Reading a nanobody interface on a deazaflavin-dependent oxidoreductase

The surface this nanobody covers is a patchwork of strands, loops and helix edges, with an acidic, glycine-rich turn, a cluster of greasy side chains and several arginines. It belongs to an Actinomycetes deazaflavin-dependent oxidoreductase of the nitroreductase family. All structures and outcomes here are computed, and no experiment backs them.

Target sequence: MRWFLSTPRRAQRVGRHLLLLHVVGRRSGRELVFPVAYRDGGDGRLLVLTNSPWRVNLRDRPDIAVTLLGRRLAARAQLVEDPDLVAQVYHSLIEQAGYQRAGRRMGIKINVPRTPTHDELTEAARRDGLALVYLDVESGT

Starting nanobody: DVQLVESGGGLVQPGGSLRLSCAASESIASWSAPAWYRQGPGEQRELVAVIFGRPGKVYADSVKGRFTISRDNAKNMVYLLMSNLRPEDTAVYYCNRLGEDPWGQGTQVTVSS

Structure prediction before any mutation:
């Protein structure tokens, strides 16, 4: 059974926690600023789930800024694009939330009445360009 | 599923102080960003304080300088010390791991003029 990512989920913002990413465009050199949903990523980091093209600006470019609660903070981004690693994290998040609720929280559509298998998630990650962005946000003094 | 129990709310006069507590049923040592939220009457739940980084604390502008978030990993507790309370701080307060399900029932804070 195939599963797929639904684009209509981007319009659902109720209950979302958003921060602004400040990323320097690879071609333009200009700062791009846009909102992203985020969650607790473990080990002192925040986690952003994305398949959006802007992620390419983070390849080998970890130094960024975020705006959280109106405060601009320096951060280091770690982009993860390996489909196997992405699938492992997606699997864990879906198990944690339950497959019935996970789709809304993660911006995906789960079209099976269970948690997708690791192989199913790996294929979806490869097909749809799913990526993880871990944010290590610097605290001020 | 983690269970969260908020406590320490109550009725206070303007200018008063309260200390809110949040007991978690699991170890919070792995939490990157414990947070407090509040929901006033007819309002959406909004983030008011979060701990992140090592150890960054960020507050909503409306509470900055009056509220202090803290954590005690050994006791699996998250706290919110509220001082100089104002009527607009009246809300149900919730602790959470950055909006993850499930939520506790919250603790009511009422600041009466």
């Amino acid at each position: 059974m195939r599963w797929f990512l639904s684009t209509p989920r981007r319009a659902q913002r109720v209950g979302r926690h958003l921060l602004l990413l400040h990323v320097v465009g690879r071609r333009s050199g200009r700062e791009l600023v846009f909102p992203v949903a985020y969650r607790d990523g473990g080990d002192g980091r925040l986690l952003v789930l994305t398949n959006s093209p802007w992620r390419v600006n983070l390849r080998d470019r970890p130094d960024i800024a975020v705006t959280l609660l109106g405060r601009r903070l320096a951060a280091r981004a770690q982009l993860v694009e390996d489909p196997d690693l992405v699938a492992q994290v997606y699997h864990s998040l879906i198990e944690q939330a339950g497959y019935q609720r996970a789709g809304r929280r993660m911006g995906i559509k789960i079209n099976v009445p269970r948690t997708p298998t690791h192989d199913e998630l790996t294929e979806a990650a490869r097909r749809d360009g799913l990526a993880l962005v871990y944010l290590d946000v610097e605290s001020g003094t | 599923d983690v269970q969260l129990v908020e406590s320490g709310g109550g009725l206070v006069q303007p200018g008063g102080s309260l200390r809110l507590s949040c007991a978690a049923s699991e170890s919070i040592a792995s939490w990157s960003a414990p947070a407090w939220y509040r929901q006033g009457p007819g309002e959406q739940r909004e983030l008011v304080a979060v701990i992140f980084g090592r150890p960054g604390k960020v507050y909503a502008d409306s509470v900055k300088g009056r509220f202090t978030i803290s954590r005690d990993n050994a006791k699996n507790m998250v706290y919110l010390l509220m001082s100089n309370l104002r009527p607009e701080d009246t809300a149900v307060y919730y602790c959470n791991r950055l909006g993850e399900d499930p939520w506790g029932q919250g603790t009511q804070v009422t600041v009466s003029s």

Residues are numbered sequentially along each chain, without an antibody numbering scheme. At the start, the binder's CDR1 and CDR3 loops meet around target Asp40, CDR2 lies over target Leu68, Leu69, Leu73 and Val137, and framework Tyr37 hydrogen bonds to target His17. Every swap is in the binder, and each mutant is made from and compared with the working design, the best one so far.

How does F52S+R97K fare? It is strongly disfavored by the calculation, which cannot place it reliably on the target. In CDR2, binder Phe52 rests against target Leu68, Leu73 and Val137, while in CDR3, binder Arg97 forms a salt bridge with target Asp40. Serine would leave the greasy cluster uncovered, and lysine keeps the charge but lacks arginine's broad hydrogen-bonding head. Either swap could be responsible.

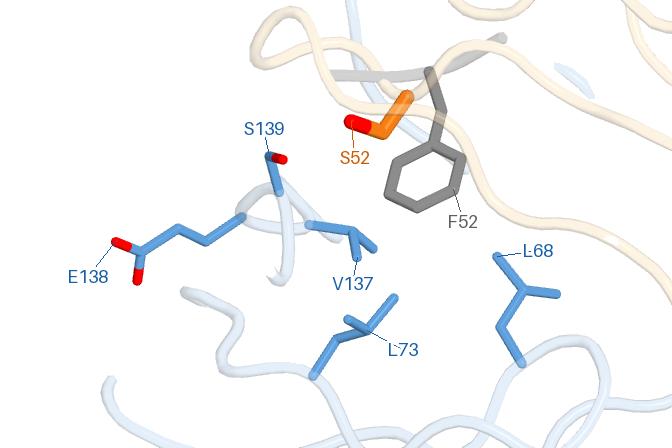
F52S near target Leu68, Leu73 and Val137, with the old side chain gray, the new one orange and target residues blue. Here and below, any dashes link polar atoms that lie close in one sampled model; a bond that most other predictions lack is treated as absent in the text.

What happens with S30G+G99R? This mutant is predicted to bind much more weakly, with no dependable docked position. Binder Ser30 in CDR1 only grazes the turn around target Asp40, whereas the backbone of binder Gly99 in CDR3 hydrogen bonds to target Arg105. An arginine there could crowd the site and repel Arg105, though a looser CDR1 from the new glycine may also contribute.

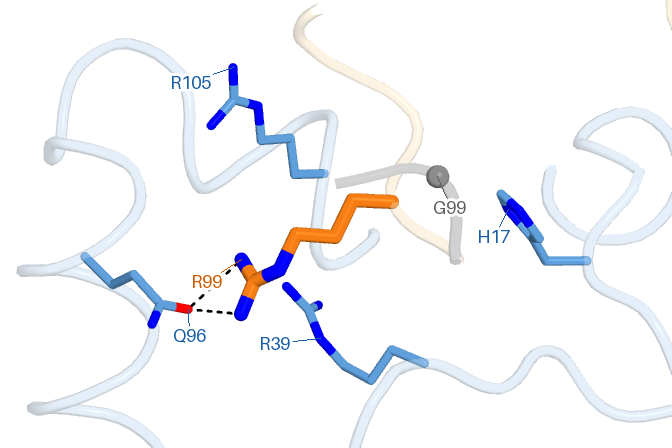
G99R beside target Arg39, Gln96 and Arg105.

What does G56S do? It outperforms in silico and becomes the working design. Binder Gly56 in CDR2 merely brushes target Ser139, but serine hydrogen bonds to that residue's backbone. A small polar side chain seems to suit this exposed loop.

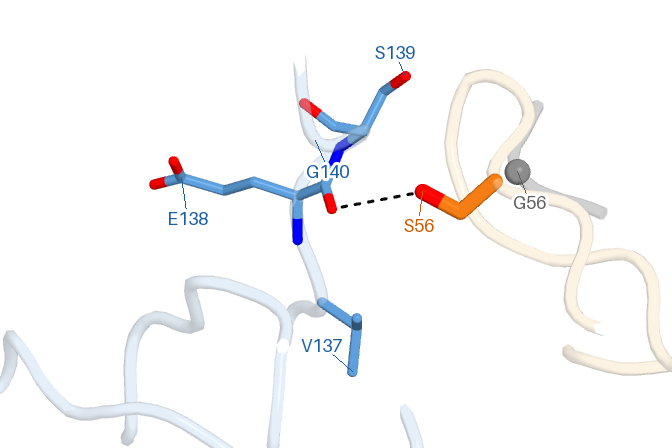
G56S beside target Glu138, Ser139 and Gly140.

How does S56E+E100Y compare? The pair underperforms in silico. Binder Glu56 trades the hydrogen bond to target Ser139 for simple contact and adds a salt bridge to target Arg71. In CDR3, binder Glu100 lies loosely near target Asp40 and Gln96, while its tyrosine replacement leans on target Arg39 and hydrogen bonds to the backbone of target Tyr38. These contacts look useful and do not explain the decline, so Ser56 and Glu100 stay.

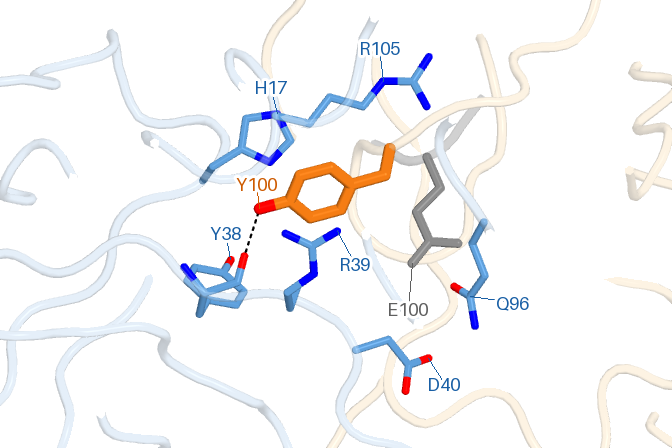
E100Y with target Tyr38, Arg39, Asp40 and Gln96.

What is the effect of S32R? Predicted binding is far weaker, and no trustworthy complex emerges. Binder Ser32 in CDR1 nestles into the target's turn, hydrogen bonding to Asp40 and to the backbones of Gly42, Gly44 and Arg45. An acidic turn might seem to invite arginine, but this niche probably has room only for a short side chain.

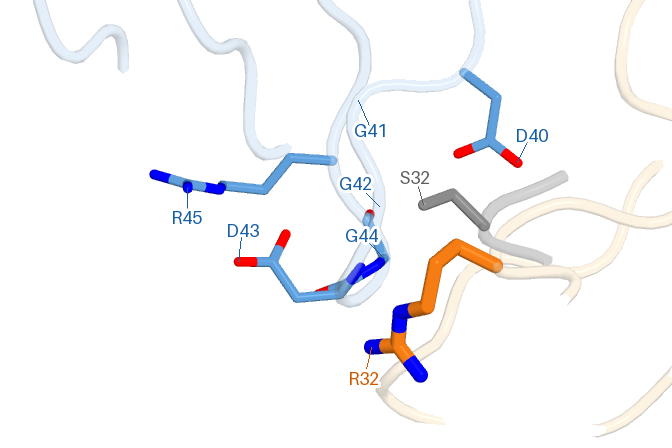
S32R at the target turn from Asp40 to Arg45.

Where does F52L lead? It is favored by the calculation and is carried forward. Binder Leu52 keeps contact with target Leu68 and Val137 and exchanges target Leu73 for Leu46. Elsewhere, the backbones of binder Leu98 and Gly99 pick up hydrogen bonds to target Arg105, while binder Ser32 eases away from target Arg45. A smaller, still hydrophobic side chain may let the whole nanobody settle more comfortably.

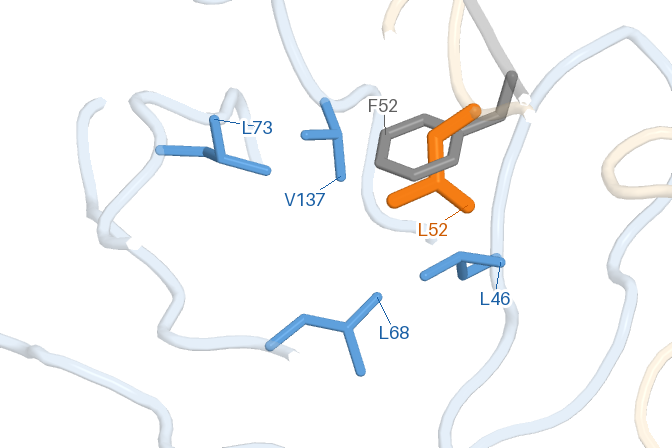
F52L among target Leu46, Leu68, Leu73 and Val137.

What about S56E+D101E? This mutant is predicted to bind more tightly, and both swaps enter the working design. Binder Ser56 by now only skims target Glu138 and Ser139. Glutamate lies along target Arg71 and Leu73, forms a salt bridge with Arg71 and hydrogen bonds to the backbone of target Gly140. In CDR3, binder Asp101 has drifted to the fringe of target Arg101, and the longer glutamate restores the salt bridge present at the start. Both acids plausibly help by reaching arginines, but their shares cannot be separated.

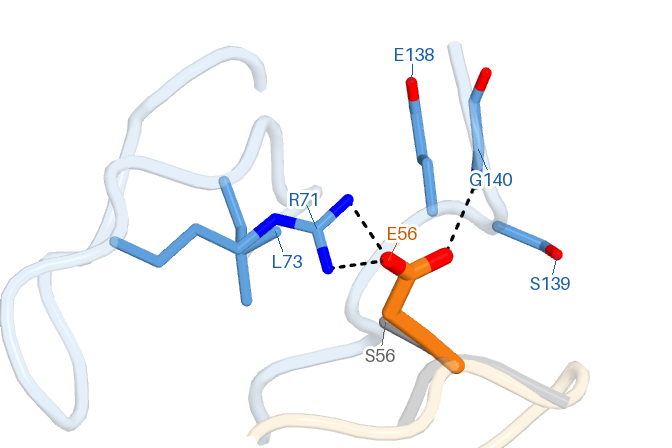
S56E with target Arg71, Leu73, Ser139 and Gly140.

How is S32R+L98I judged? It underperforms badly in silico and finds no reliable placement. Binder Ser32 again gives up its hydrogen bonds in the turn. Binder Leu98 in CDR3 sits against target Tyr38 and Asp40, its backbone bonded to target Arg105, and isoleucine would branch closer to that backbone. Since S32R alone was enough to upset an earlier design, little can be inferred about isoleucine.

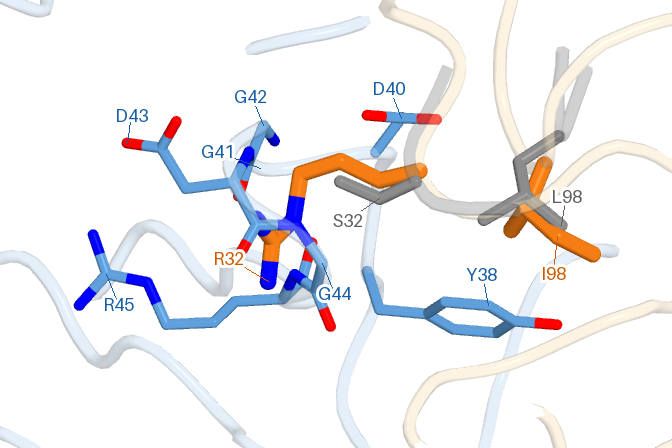
S32R+L98I laid onto the earlier design's pose, near target Tyr38 and Asp40 through Arg45.

What comes of E100R? The calculation heavily disfavors it and yields no convincing complex. In the working design, binder Glu100 now forms a salt bridge with target Arg39. Reversing its charge would turn that attraction into repulsion, a likely reason for the result.

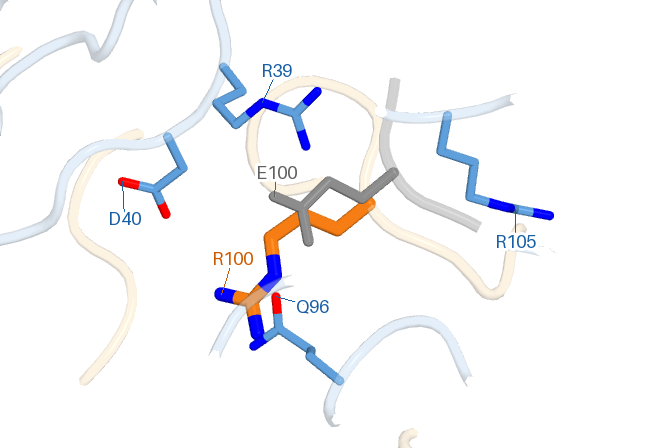
E100R near target Arg39, Asp40, Gln96 and Arg105.

How does G53M+Y59I perform? Its predicted binding is much weaker. In CDR2, methionine turns binder Gly53's faint contact with target Gly44 into a firm one, and position 59 stays at the edge of target Leu69 with either side chain. Binder Val58 gains contact with target Leu68, but binder Glu56 leaves target Leu73, and the backbone hydrogen bonds from binder Arg54 to target Ser139 and binder Leu98 to target Arg105 disappear. The loop may have shifted, though neither swap can be singled out.

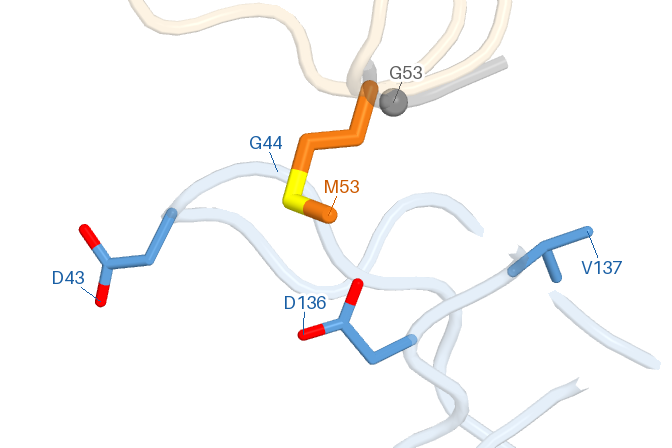
G53M near target Asp43, Gly44, Asp136 and Val137.

What does W31R bring? It falls far behind in silico, with no credible binding arrangement. Binder Trp31 in CDR1 has only glancing contact with target Asp40, so direct contacts do not explain the loss. The tryptophan may support the loop shape that presents binder Ser32.

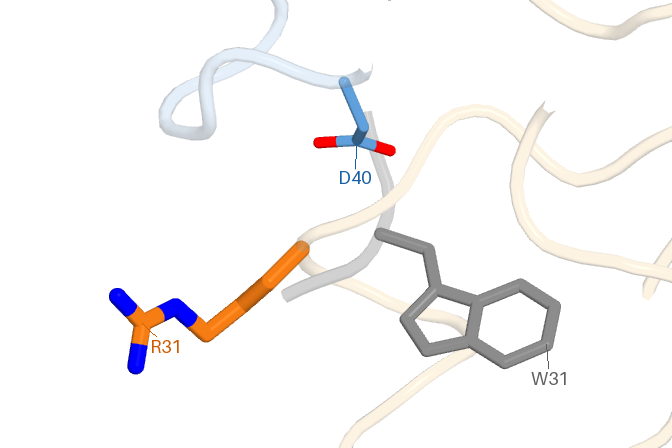
W31R laid onto the earlier design's pose, next to target Asp40.

How does E100Y fare by itself? It is sharply disfavored by the calculation. Binder Glu100's salt bridge to target Arg39 goes, and tyrosine finds no lasting partner. Also lost are binder Arg97's salt bridge to target Asp40 and the backbone hydrogen bonds of binder Arg54 and Leu98. Together with E100R, this suggests that the position needs its negative charge, and that tyrosine may have been the liability in S56E+E100Y.

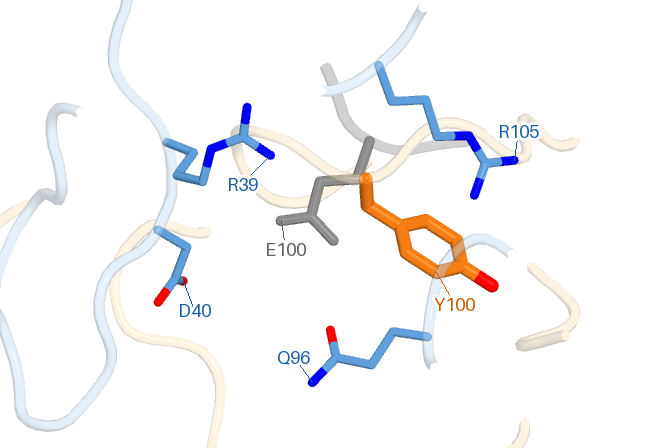
E100Y near target Arg39, Asp40, Gln96 and Arg105.

What does S32R do in the current working design? It is again predicted to bind far more weakly and cannot be docked with confidence. Binder Ser32 still holds target Asp40 and the backbone of the turn, and the swaps adopted elsewhere apparently do nothing to accommodate a long side chain here.

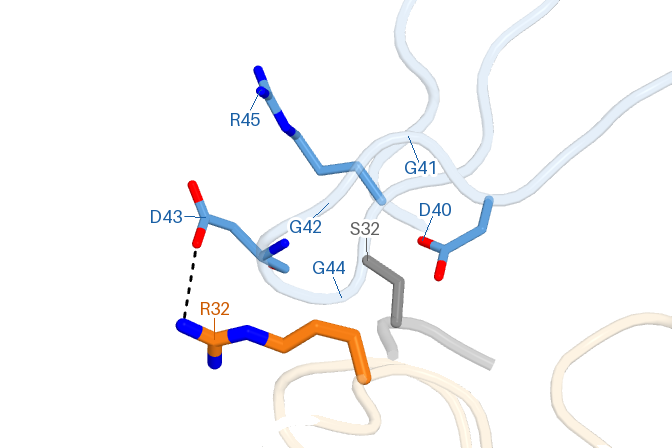
S32R with target Asp40, Gly42, Gly44 and Arg45.

What follows from the reversal L52F? It underperforms by a wide margin in silico. Binder Phe52 keeps leucine's contacts with target Leu46, Leu68 and Val137 and adds Leu73, while binder Glu101 comes against target Arg105. Yet the backbones of binder Leu98 and Gly99 lose their hydrogen bonds to Arg105, mirroring F52L. The ring touches more of the target but seems to disturb the seating of CDR3.

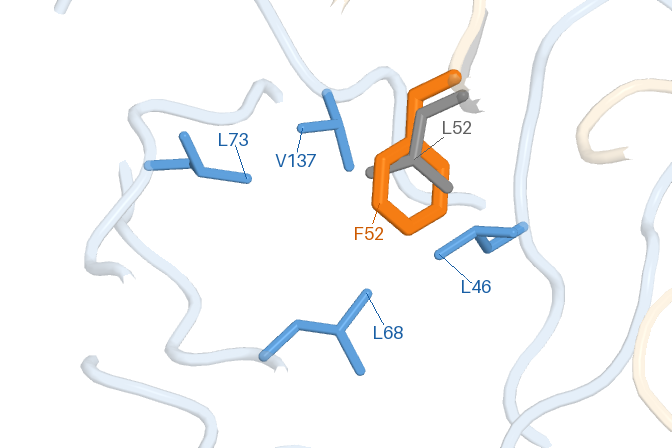
L52F among target Leu46, Leu68, Leu73 and Val137.

How does S32H turn out? The calculation strongly disfavors it and settles on no reliable orientation. Histidine can form hydrogen bonds, but its ring is probably too bulky to reproduce those that binder Ser32 makes with target Asp40, Gly42, Gly44 and Arg45.

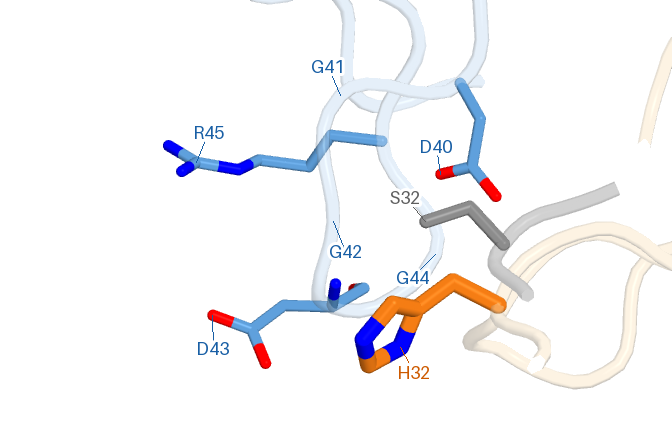
S32H at the target turn from Asp40 to Arg45.

What is the result of R54W? This mutant is predicted to bind much more weakly. Binder Arg54 in CDR2 forms a salt bridge with target Asp136 and a backbone hydrogen bond to target Ser139, whereas tryptophan holds on to nothing consistently. Binder Val58 also parts from target Arg71, Leu98 loses its bond to target Arg105, and Glu100 its bridge to target Arg39. The arginine's charge likely helps anchor CDR2 beside this acidic residue.

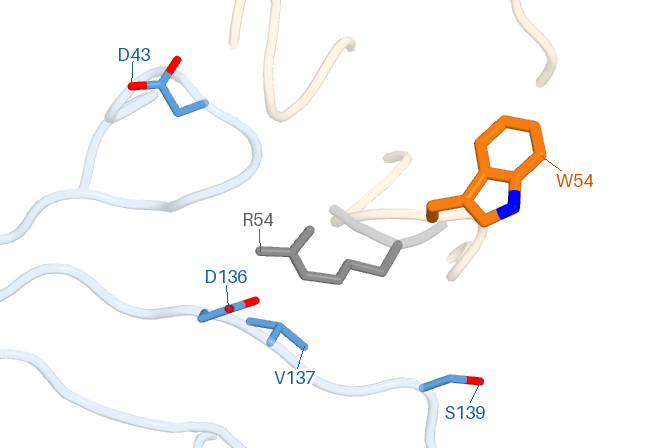
R54W near target Asp43, Asp136, Val137 and Ser139.

And S32T+E101Q? It underperforms in silico, though less severely than the other position 32 mutants. Binder Thr32 preserves serine's hydrogen bonds, giving up only the snug contact with target Gly42. Neutral binder Gln101 loses the salt bridge to target Arg101 and just brushes Arg105. The backbone bonds of binder Arg54 and Leu98 and the Glu100 salt bridge also lapse. The missing charge is a plausible cause, but threonine's extra methyl group may share the blame.

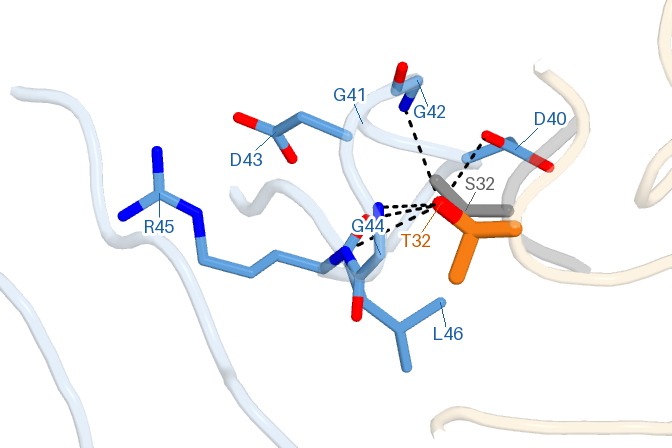
S32T with target Asp40, Gly42, Gly44, Arg45 and Leu46.

The best design overall carries F52L+G56E+D101E, with position 56 reached by way of serine. It is predicted to bind much more tightly than the start, although the modelled interface is only moderately confident.

Final nanobody: DVQLVESGGGLVQPGGSLRLSCAASESIASWSAPAWYRQGPGEQRELVAVILGRPEKVYADSVKGRFTISRDNAKNMVYLLMSNLRPEDTAVYYCNRLGEEPWGQGTQVTVSS

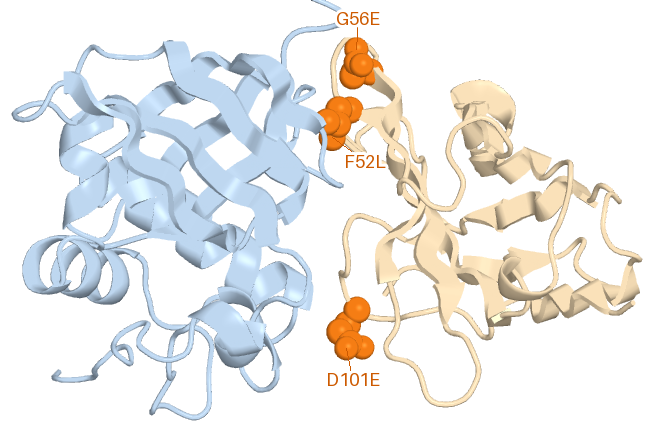
The final complex, with the target pale blue, the binder pale orange and side chains that differ from the start as orange spheres.

On this target, the predictions favor a small hydroxyl side chain at binder position 32, preferably serine, fitted into the turn at target Asp40, with binder Arg97 pairing with the same aspartate. They favor leucine at binder position 52 against target Leu46, Leu68 and Val137, and a CDR3 whose Leu98 and Gly99 backbones can reach target Arg105. Around these, they favor matched charges: binder Arg54 facing target Asp136, and binder glutamates at 56, 100 and 101 facing target Arg71, Arg39 and Arg101, with the evidence for 56 and 101 coming only from paired swaps. They disfavor bulk at binder position 32, phenylalanine at 52, removing the charge at 54 or 100, and arginine in place of Trp31, however slight that tryptophan's contact with the target appears.